Q: The target is a bacterial plasmid maintenance system killer protein.

Target sequence: MNTKKVVITNKAIKDIKSLPKHIIINLRTWIATVNKIGLVNTRKLKGYHDEPLQGNRKGQRSVRLNKAYRAIYKQYDNGDIELSYIEVIEVNKHKY

Starting nanobody, numbered sequentially along the chain: QVQLVESGGGLVQAGGSLRLSCAASGILFTVLTMAWYRQDPGKQRALVARISNSGSTNYDDSVKGRFTISRDNAKNTVHLQMNSLKPEDTAVYYCNAYDFLERTSYWGQGTQVTVSS

Modelled complex:
Amino acid sequence: MNTKKVVITNKAIKDIKSLPKHIIINLRTWIATVNKIGLVNTRKLKGYHDEPLQGNRKGQRSVRLNKAYRAIYKQYDNGDIELSYIEVIEVNKHKY
Amino acid sequence: QVQLVESGGGLVQAGGSLRLSCAASGILFTVLTMAWYRQDPGKQRALVARISNSGSTNYDDSVKGRFTISRDNAKNTVHLQMNSLKPEDTAVYYCNAYDFLERTSYWGQGTQVTVSS
Repeated sequence: MNTKKVVITNKAIKDIKSLPKHIIINLRTWIATVNKIGLVNTRKLKGYHDEPLQGNRKGQRSVRLNKAYRAIYKQYDNGDIELSYIEVIEVNKHKY
Repeated sequence: QVQLVESGGGLVQAGGSLRLSCAASGILFTVLTMAWYRQDPGKQRALVARISNSGSTNYDDSVKGRFTISRDNAKNTVHLQMNSLKPEDTAVYYCNAYDFLERTSYWGQGTQVTVSS
């Protein structure tokens, strides 16, 4: 029986050490949800804004932890999930 | 309530094998770094083997090639396969879990391993 699991990289562990507590709680909730109902069903939950990445990050996905942070992950062929890193969501007021 | 329960210790002749098991409950296993420590009488606990949530392992030099740590995330268990046991491997072995989200360690009660010559 193959169960879904979330593996966390050393990079992600380093990122987690600097996160505010409420972001860590949201990350724990996402991981627990994936373990409980699977990734496909977790993606159906609209609050996570789970989206594929493009360009040089094609094959990875992002899940929003709040307005300021997202987790970057990928899924392996065996159904396992790798949490690769956490990043700040960029707000570029001068892009226009 | 977080609980770590060790099993598989006992008395074995030198050259023999034992398989220690540690079952974790009350905690999100996928965020744990699991480890086995040993304690000799009157001494501090010393790391024997460690396995990260990604499966990366680290061993004390004295056990490399003889001991293998593994984890079963479906069963929330970690194991220590102990081969080619020597009398100096006699100790109480403790399961340890580090939850890097909570930044907290948990310990089992220990299981005795005794290796007779």

A: All structures and binding outcomes here are computer predictions rather than measurements.

Q: True or false: F100→Y with R103→L, in the binder's CDR3, strengthens predicted binding.

A: False; predicted binding gets weaker. In the starting design, F100 lies against target I8, I13 and I16, while R103 hydrogen-bonds to the backbone of target I16 and K17. The mutant has no reliable pose. Tyrosine's hydroxyl may suit those isoleucines poorly, but the two mutations cannot be separated. The starting design remains the reference, the best so far.

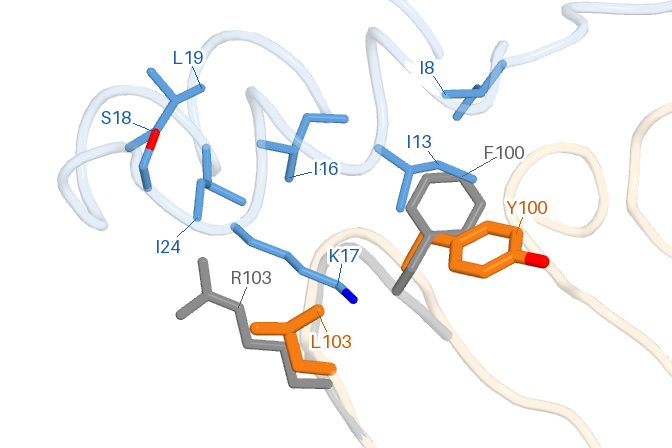
F100→Y and R103→L near target I8, I13, I16 and K17, with old side chains gray, new ones orange and target residues blue. Only one of the repeated predictions is pictured each time, with dashes for its possible hydrogen bonds; some don't hold up in repeat predictions, and the text doesn't count them.

Q: Is the interaction likely to be reinforced by F100→V with R103→G?

A: Yes, likely greatly reinforced. V100 touches only target I13, and G103 gives up the arginine's contacts. In CDR1, binder L28 gains target N35 and binder V31 gains target I8, though T30 loses its hydrogen bond to N35. Perhaps a less bulky CDR3 lets the binder seat better. This mutant becomes the reference.

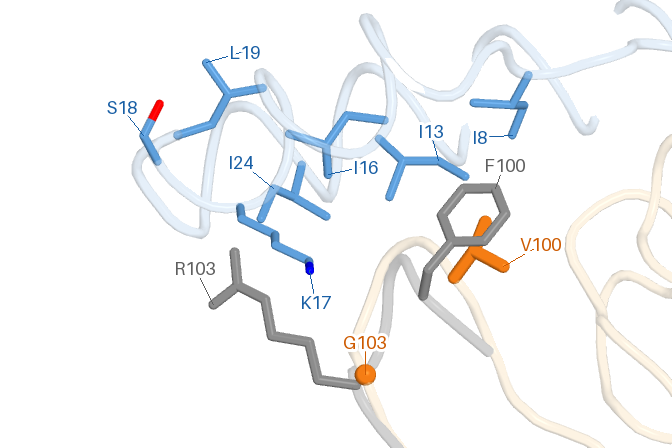
F100→V and R103→G near target I8, I13, I16 and K17.

Q: Hypothetically, would N53→G, S54→P and L101→H make the binder worse or better?

A: Much worse, by prediction, with no dependable pose. In the reference's CDR2, N53 hydrogen-bonds to the backbone of target V6 and S54 rests on target V7, while L101 in CDR3 meets target I16 and R28. Glycine has no side chain to bond with, proline constrains the loop and histidine is more polar than leucine; any could contribute.

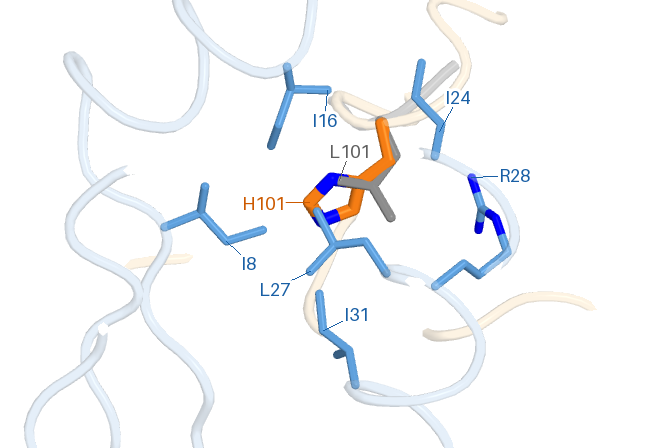
L101→H overlaid on the reference pose, near target I16, I24, R28 and I31.

Q: Is N53→Q with E102→D deleterious to binding?

A: No; it is predicted to be advantageous. Binder N53 bonds to the backbone of target V6, whereas the longer Q53 bonds to the backbone of I8, further along the strand, and also leans on that residue. D102 keeps the salt bridge to target R28. Binder T30 regains its bond to target N35 as binder L28 loses touch with it. The extra reach may help, though neither mutation is isolated. Both join the reference.

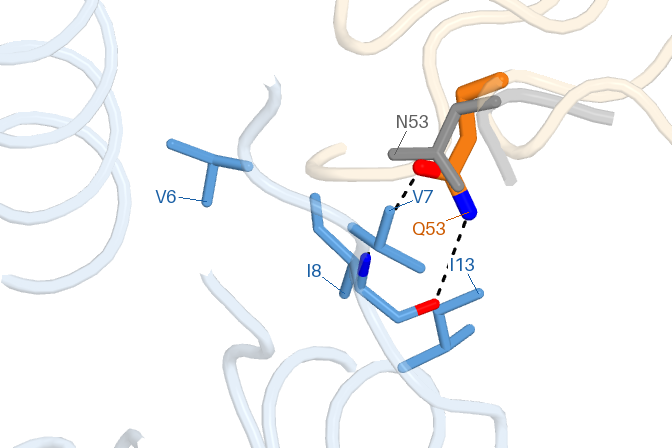
N53→Q beside target V6, V7, I8 and I13.

Q: I'd welcome your opinion on whether L28→E, V100→F and L101→Q push affinity up or down.

A: Sharply down, in a prediction that yields no trustworthy pose. Binder L28 normally covers I31 and A32 on a target helix, L101 now sits against target R28 and I31, and V100 only grazes target I8 and I13. Making both leucines polar plausibly strips the cover from that hydrophobic surface, and the returning phenylalanine may add crowding.

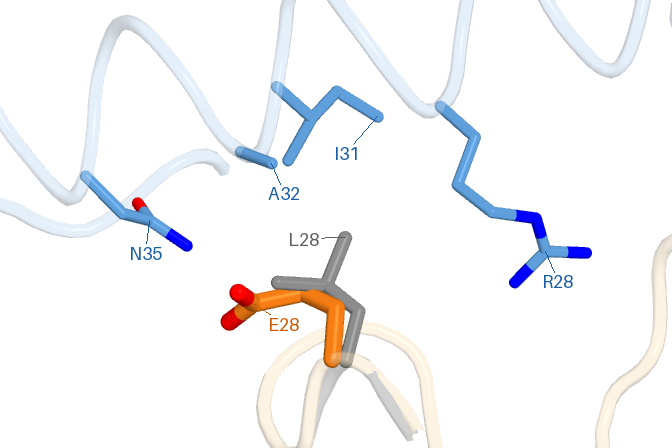
L28→E overlaid on the reference pose, near target R28, I31, A32 and N35.

Q: Would T30→L with V31→L likely compromise the binder's hold?

A: Yes, likely compromising it. In CDR1, L30 touches target V6 and N35 but cannot make threonine's hydrogen bond to N35. Binder L31 meets target I31, as the valine does. The missing bond or the added bulk could be responsible, and the reference stands.

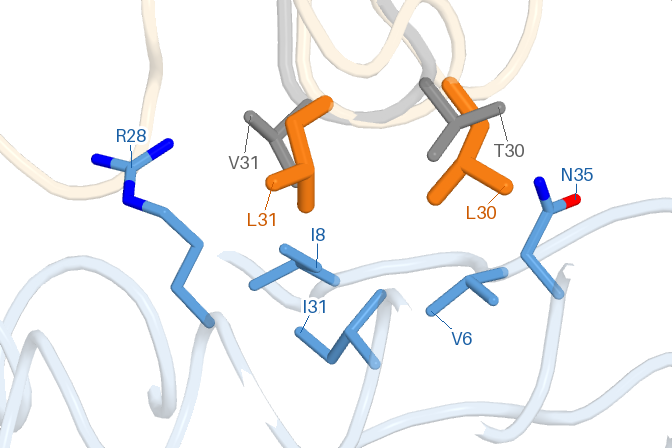
T30→L and V31→L near target V6, I31 and N35.

Q: True or false: Q53→Y with S105→N strengthens binding in the model.

A: False; modelled binding gets weaker. Like the glutamine, Y53 lies against target I8 and hydrogen-bonds to its backbone. Position 105, in CDR3, makes no lasting contact with either side chain. The contacts do not explain the decline.

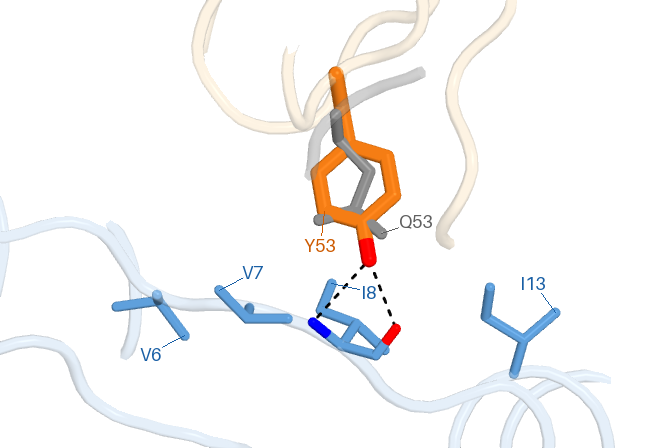
Q53→Y beside target V6, V7, I8 and I13.

Q: Is the interaction likely to be reinforced by L101→R with D102→M?

A: No, likely badly undermined, and the pose is uncertain. Binder L101 fits against target R28 and I31, and D102 pairs with the charge of R28. The mutant removes that acid and brings a positive charge next to the target's arginine, so repulsion is a reasonable suspicion.

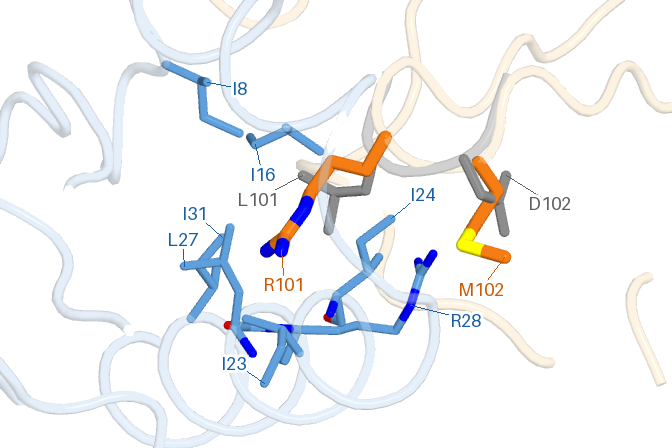
L101→R and D102→M overlaid on the reference pose, near target I24, R28 and I31.

Q: Hypothetically, would V100→R with L101→E make the binder worse or better?

A: Far worse in the prediction, which settles on no clear pose. A glutamate near target R28 might look attractive, but binder L101 also covers target I31, and V100 is close to target I8 and I13. Placing charges among these isoleucines probably costs more than any salt bridge could repay.

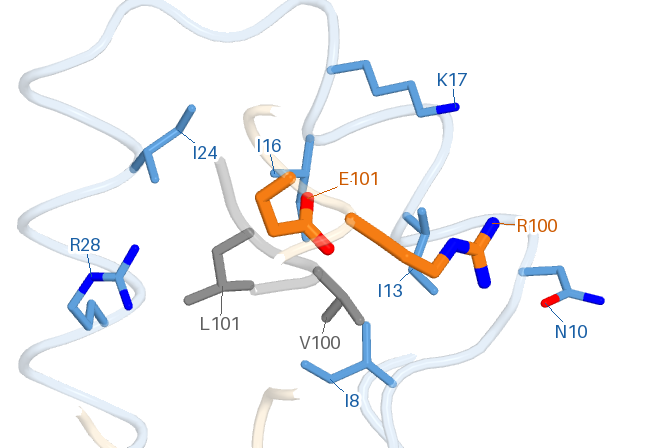
V100→R and L101→E overlaid on the reference pose, near target I8, I13, I16 and R28.

Q: Is the combination of L28→D, Q53→L and L101→F deleterious to binding?

A: Yes, strongly deleterious by prediction, leaving no credible pose. Aspartate puts a charge where binder L28 meets target I31 and A32. Leucine cannot supply Q53's side-chain hydrogen bond to target I8, and phenylalanine may be too large for L101's place by target R28 and I31. The blame cannot be apportioned.

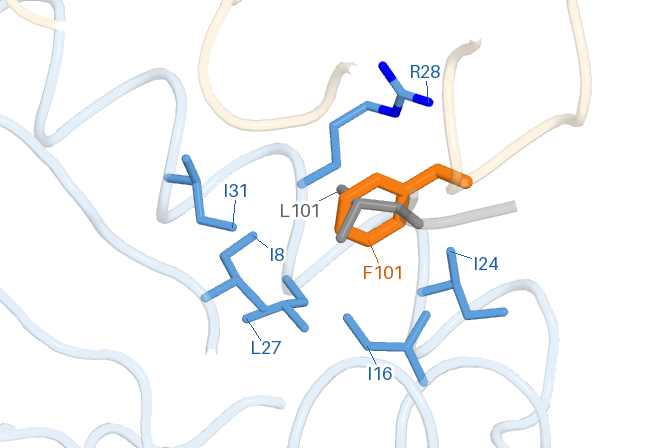
L101→F near target I16, I24, R28 and I31.

Q: Do you expect T30→V with D102→Y to push affinity up or down?

A: Neither direction, the prediction suggests. Binder V30 trades the hydrogen bond to target N35 for nonpolar contact with V6 and N35. Y102 trades the salt bridge for contact with target I24 and R28, and binder L28 also reaches that arginine. New packing may offset the lost polar bonds, so neither bond looks indispensable. The reference is unchanged.

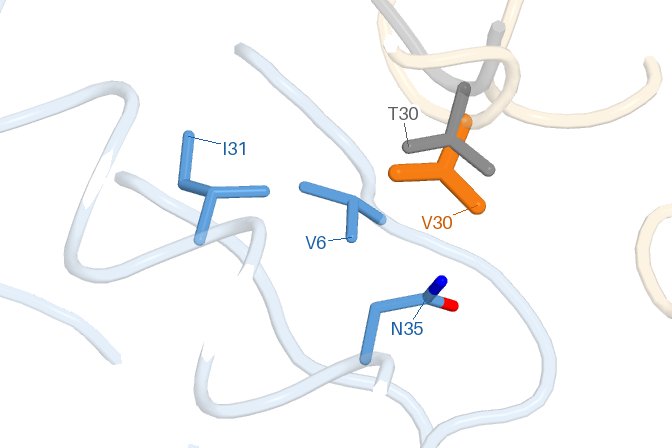
T30→V near target V6, I31 and N35.

Q: Would D99→L with L101→V likely compromise the hold?

A: Yes, likely severely, and no convincing pose emerges. Binder D99, in CDR3, forms a salt bridge with target R28 that leucine cannot make. Valine is hydrophobic but shorter than L101, and may fall short of target I31. The grip on this helix is probably loosened from both positions.

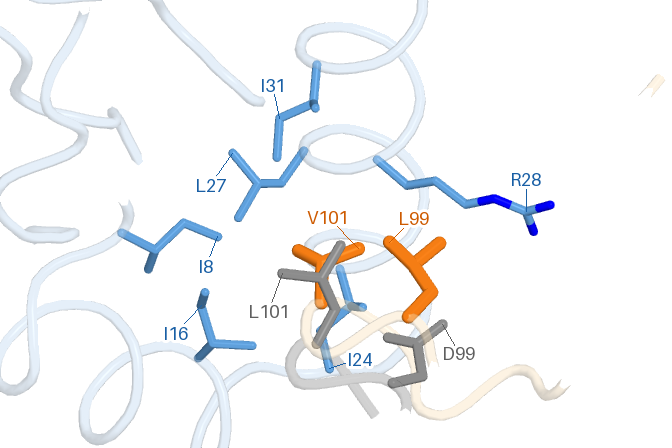
D99→L and L101→V near target I24, R28 and I31.

Q: True or false: T30→I with V31→F strengthens predicted binding.

A: False; predicted binding gets much weaker, with the pose in doubt. Isoleucine forfeits T30's hydrogen bond to target N35, but so does the tolerated valine. That points toward size, perhaps chiefly the ring replacing binder V31 against target I31, and it fits the earlier setback with two leucines here.

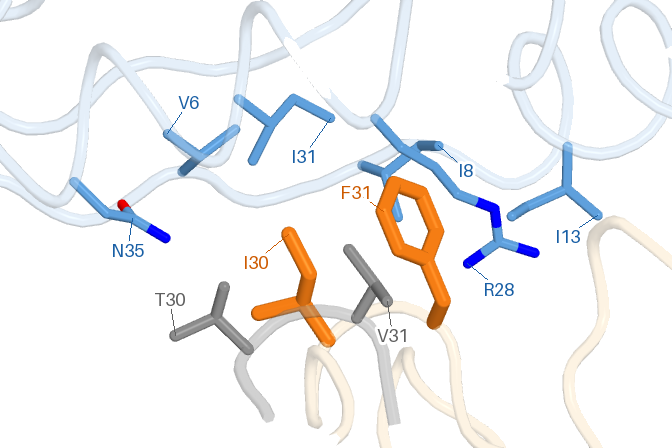
T30→I and V31→F near target V6, I8, I31 and N35.

Q: Is the interaction likely to be reinforced by L28→F with D99→V?

A: No, likely heavily undermined; the mutant cannot be placed with confidence. Phenylalanine keeps binder position 28 hydrophobic but may fit target I31 and A32 less well than leucine. Valine removes D99's salt bridge to target R28, a loss shared with the earlier D99→L mutant.

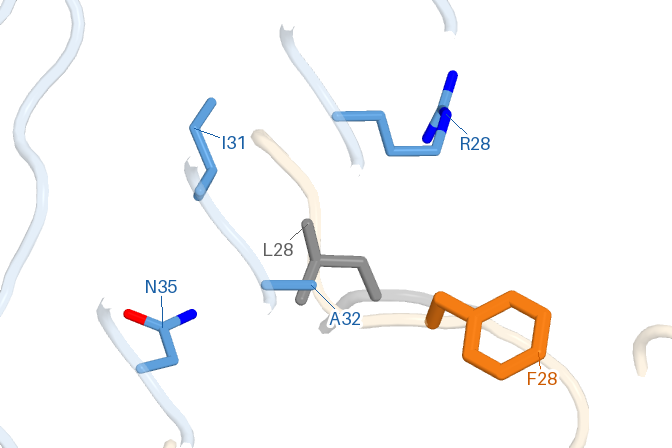
L28→F overlaid on the reference pose, near target R28, I31, A32 and N35.

Q: Hypothetically, would G55→D with Y98→H make the binder worse or better?

A: Better, according to the prediction. Binder G55 has no lasting target contact, whereas D55 extends from CDR2 into a salt bridge with target K5. Position 98 in CDR3 stays out of contact, while V100 settles against target I13. The new charge pair is the likeliest explanation, though an indirect effect of H98 is possible. Both mutations enter the reference.

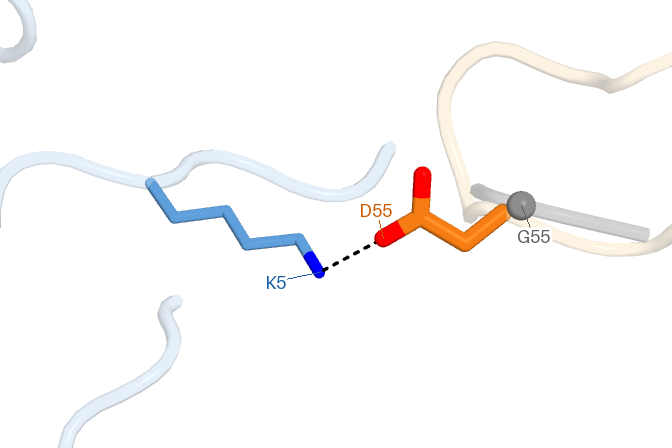
G55→D beside target K5.

Q: Is L28→N with Q53→Y deleterious to binding?

A: Yes, markedly deleterious in the model. Binder N28 only brushes target I31, A32 and N35, where leucine sits firmly on the first two. Y53 keeps the backbone bond to target I8 and reaches I13, but V100 loses its own contact with I13. The earlier Q53→Y mutant suffers less, which suggests that losing the leucine adds to the damage.

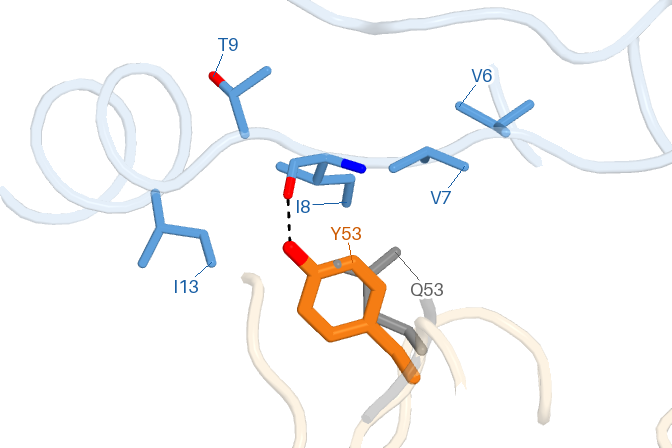
Q53→Y near target V6, V7, I8 and I13.

Q: What is your view on whether T30→S, T33→D and S54→D push affinity up or down?

A: Up, by prediction. Binder S30 keeps the hydrogen bond to target N35 with less surrounding contact. Position 33 in CDR1 stays out of steady contact, and D54 only skims target V7, on which the serine rests. These contacts do not explain the gain, although extra negative charge might suit a lysine-rich target. All three mutations are carried into the reference.

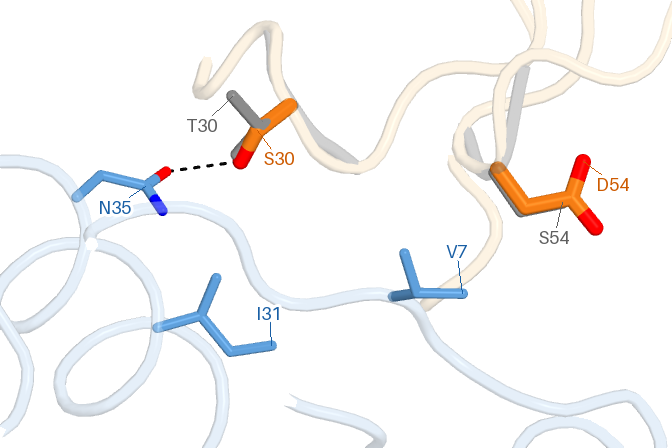
T30→S and S54→D near target V7, I31 and N35.

Q: Would L101→V with D102→Y likely compromise the hold?

A: Yes, likely compromising it. Binder V101 still touches target R28 but no longer reaches I31. Y102 swaps the salt bridge for contact with target I24 and R28, and binder L28 gains R28. Since D102→Y appears in an earlier neutral mutant, the shortened residue 101 is the likelier cause, though the backgrounds differ.

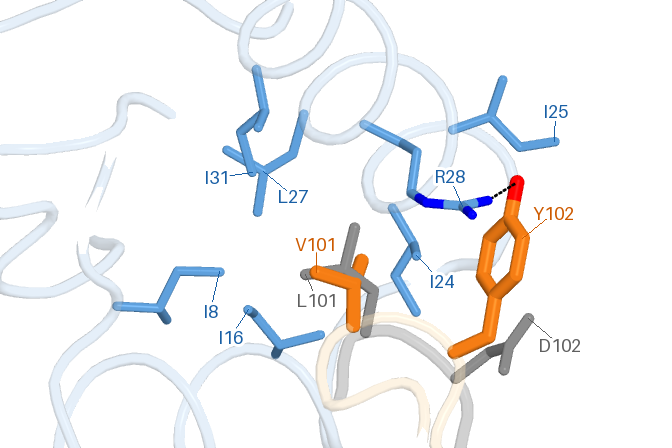
L101→V and D102→Y near target I24, R28 and I31.

Q: True or false: V31→P with D99→I strengthens computed binding.

A: False; computed binding gets much weaker. Binder P31 retains valine's contacts with target I8 and I31, but I99 loses the salt bridge to R28. CDR1 also shifts: L28 leaves target I31 and A32, S30 loses its bond to N35, and F29 meets A32 and N35 instead. Binder L101 gains target I8. Proline may distort the loop, compounding the missing charge pair.

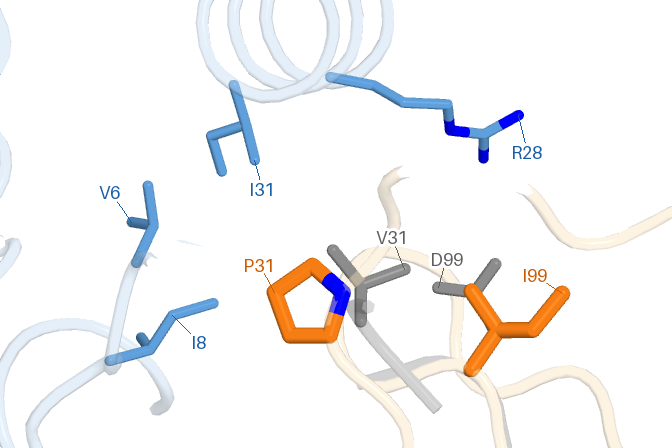
V31→P and D99→I near target V6, I8, R28 and I31.

Q: Which design comes out best overall?

A: The last reference, which has a confidently modelled interface and is predicted to bind far better than the start. It carries T30→S, T33→D, N53→Q, S54→D, G55→D, Y98→H, F100→V, E102→D and R103→G.

Final sequence: QVQLVESGGGLVQAGGSLRLSCAASGILFSVLDMAWYRQDPGKQRALVARISQDDSTNYDDSVKGRFTISRDNAKNTVHLQMNSLKPEDTAVYYCNAHDVLDGTSYWGQGTQVTVSS

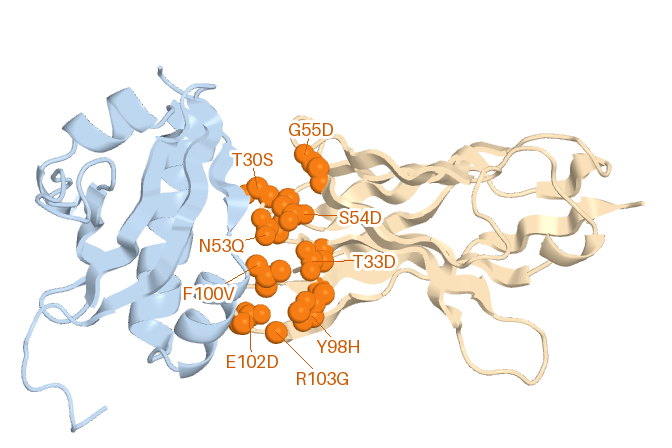
The final complex, with the target pale blue, the binder pale orange and side chains that differ from the start as orange spheres.

Q: What does this target want from a binder?

A: The predictions favor modest aliphatic side chains on its hydrophobic surface: binder L28 on target I31 and A32, V31 on I8 and I31, V100 on I13, and L101 on R28 and I31. Around these, they favor acids facing the target's positive charges, with D99 and D102 at R28 and D55 at K5. Every mutant lacking D99 fares badly, whereas D102 looks more replaceable. Hydrogen bonds complete the interface, from a small S30 to target N35 and from Q53 to the backbone of target I8.

Because the mutations come in groups, individual roles remain inferences. Still, the predictions argue against replacing either leucine, enlarging binder position 31, putting aromatic or charged side chains at 100, using tyrosine at 53, or trading the acid at 99 for a hydrophobic residue.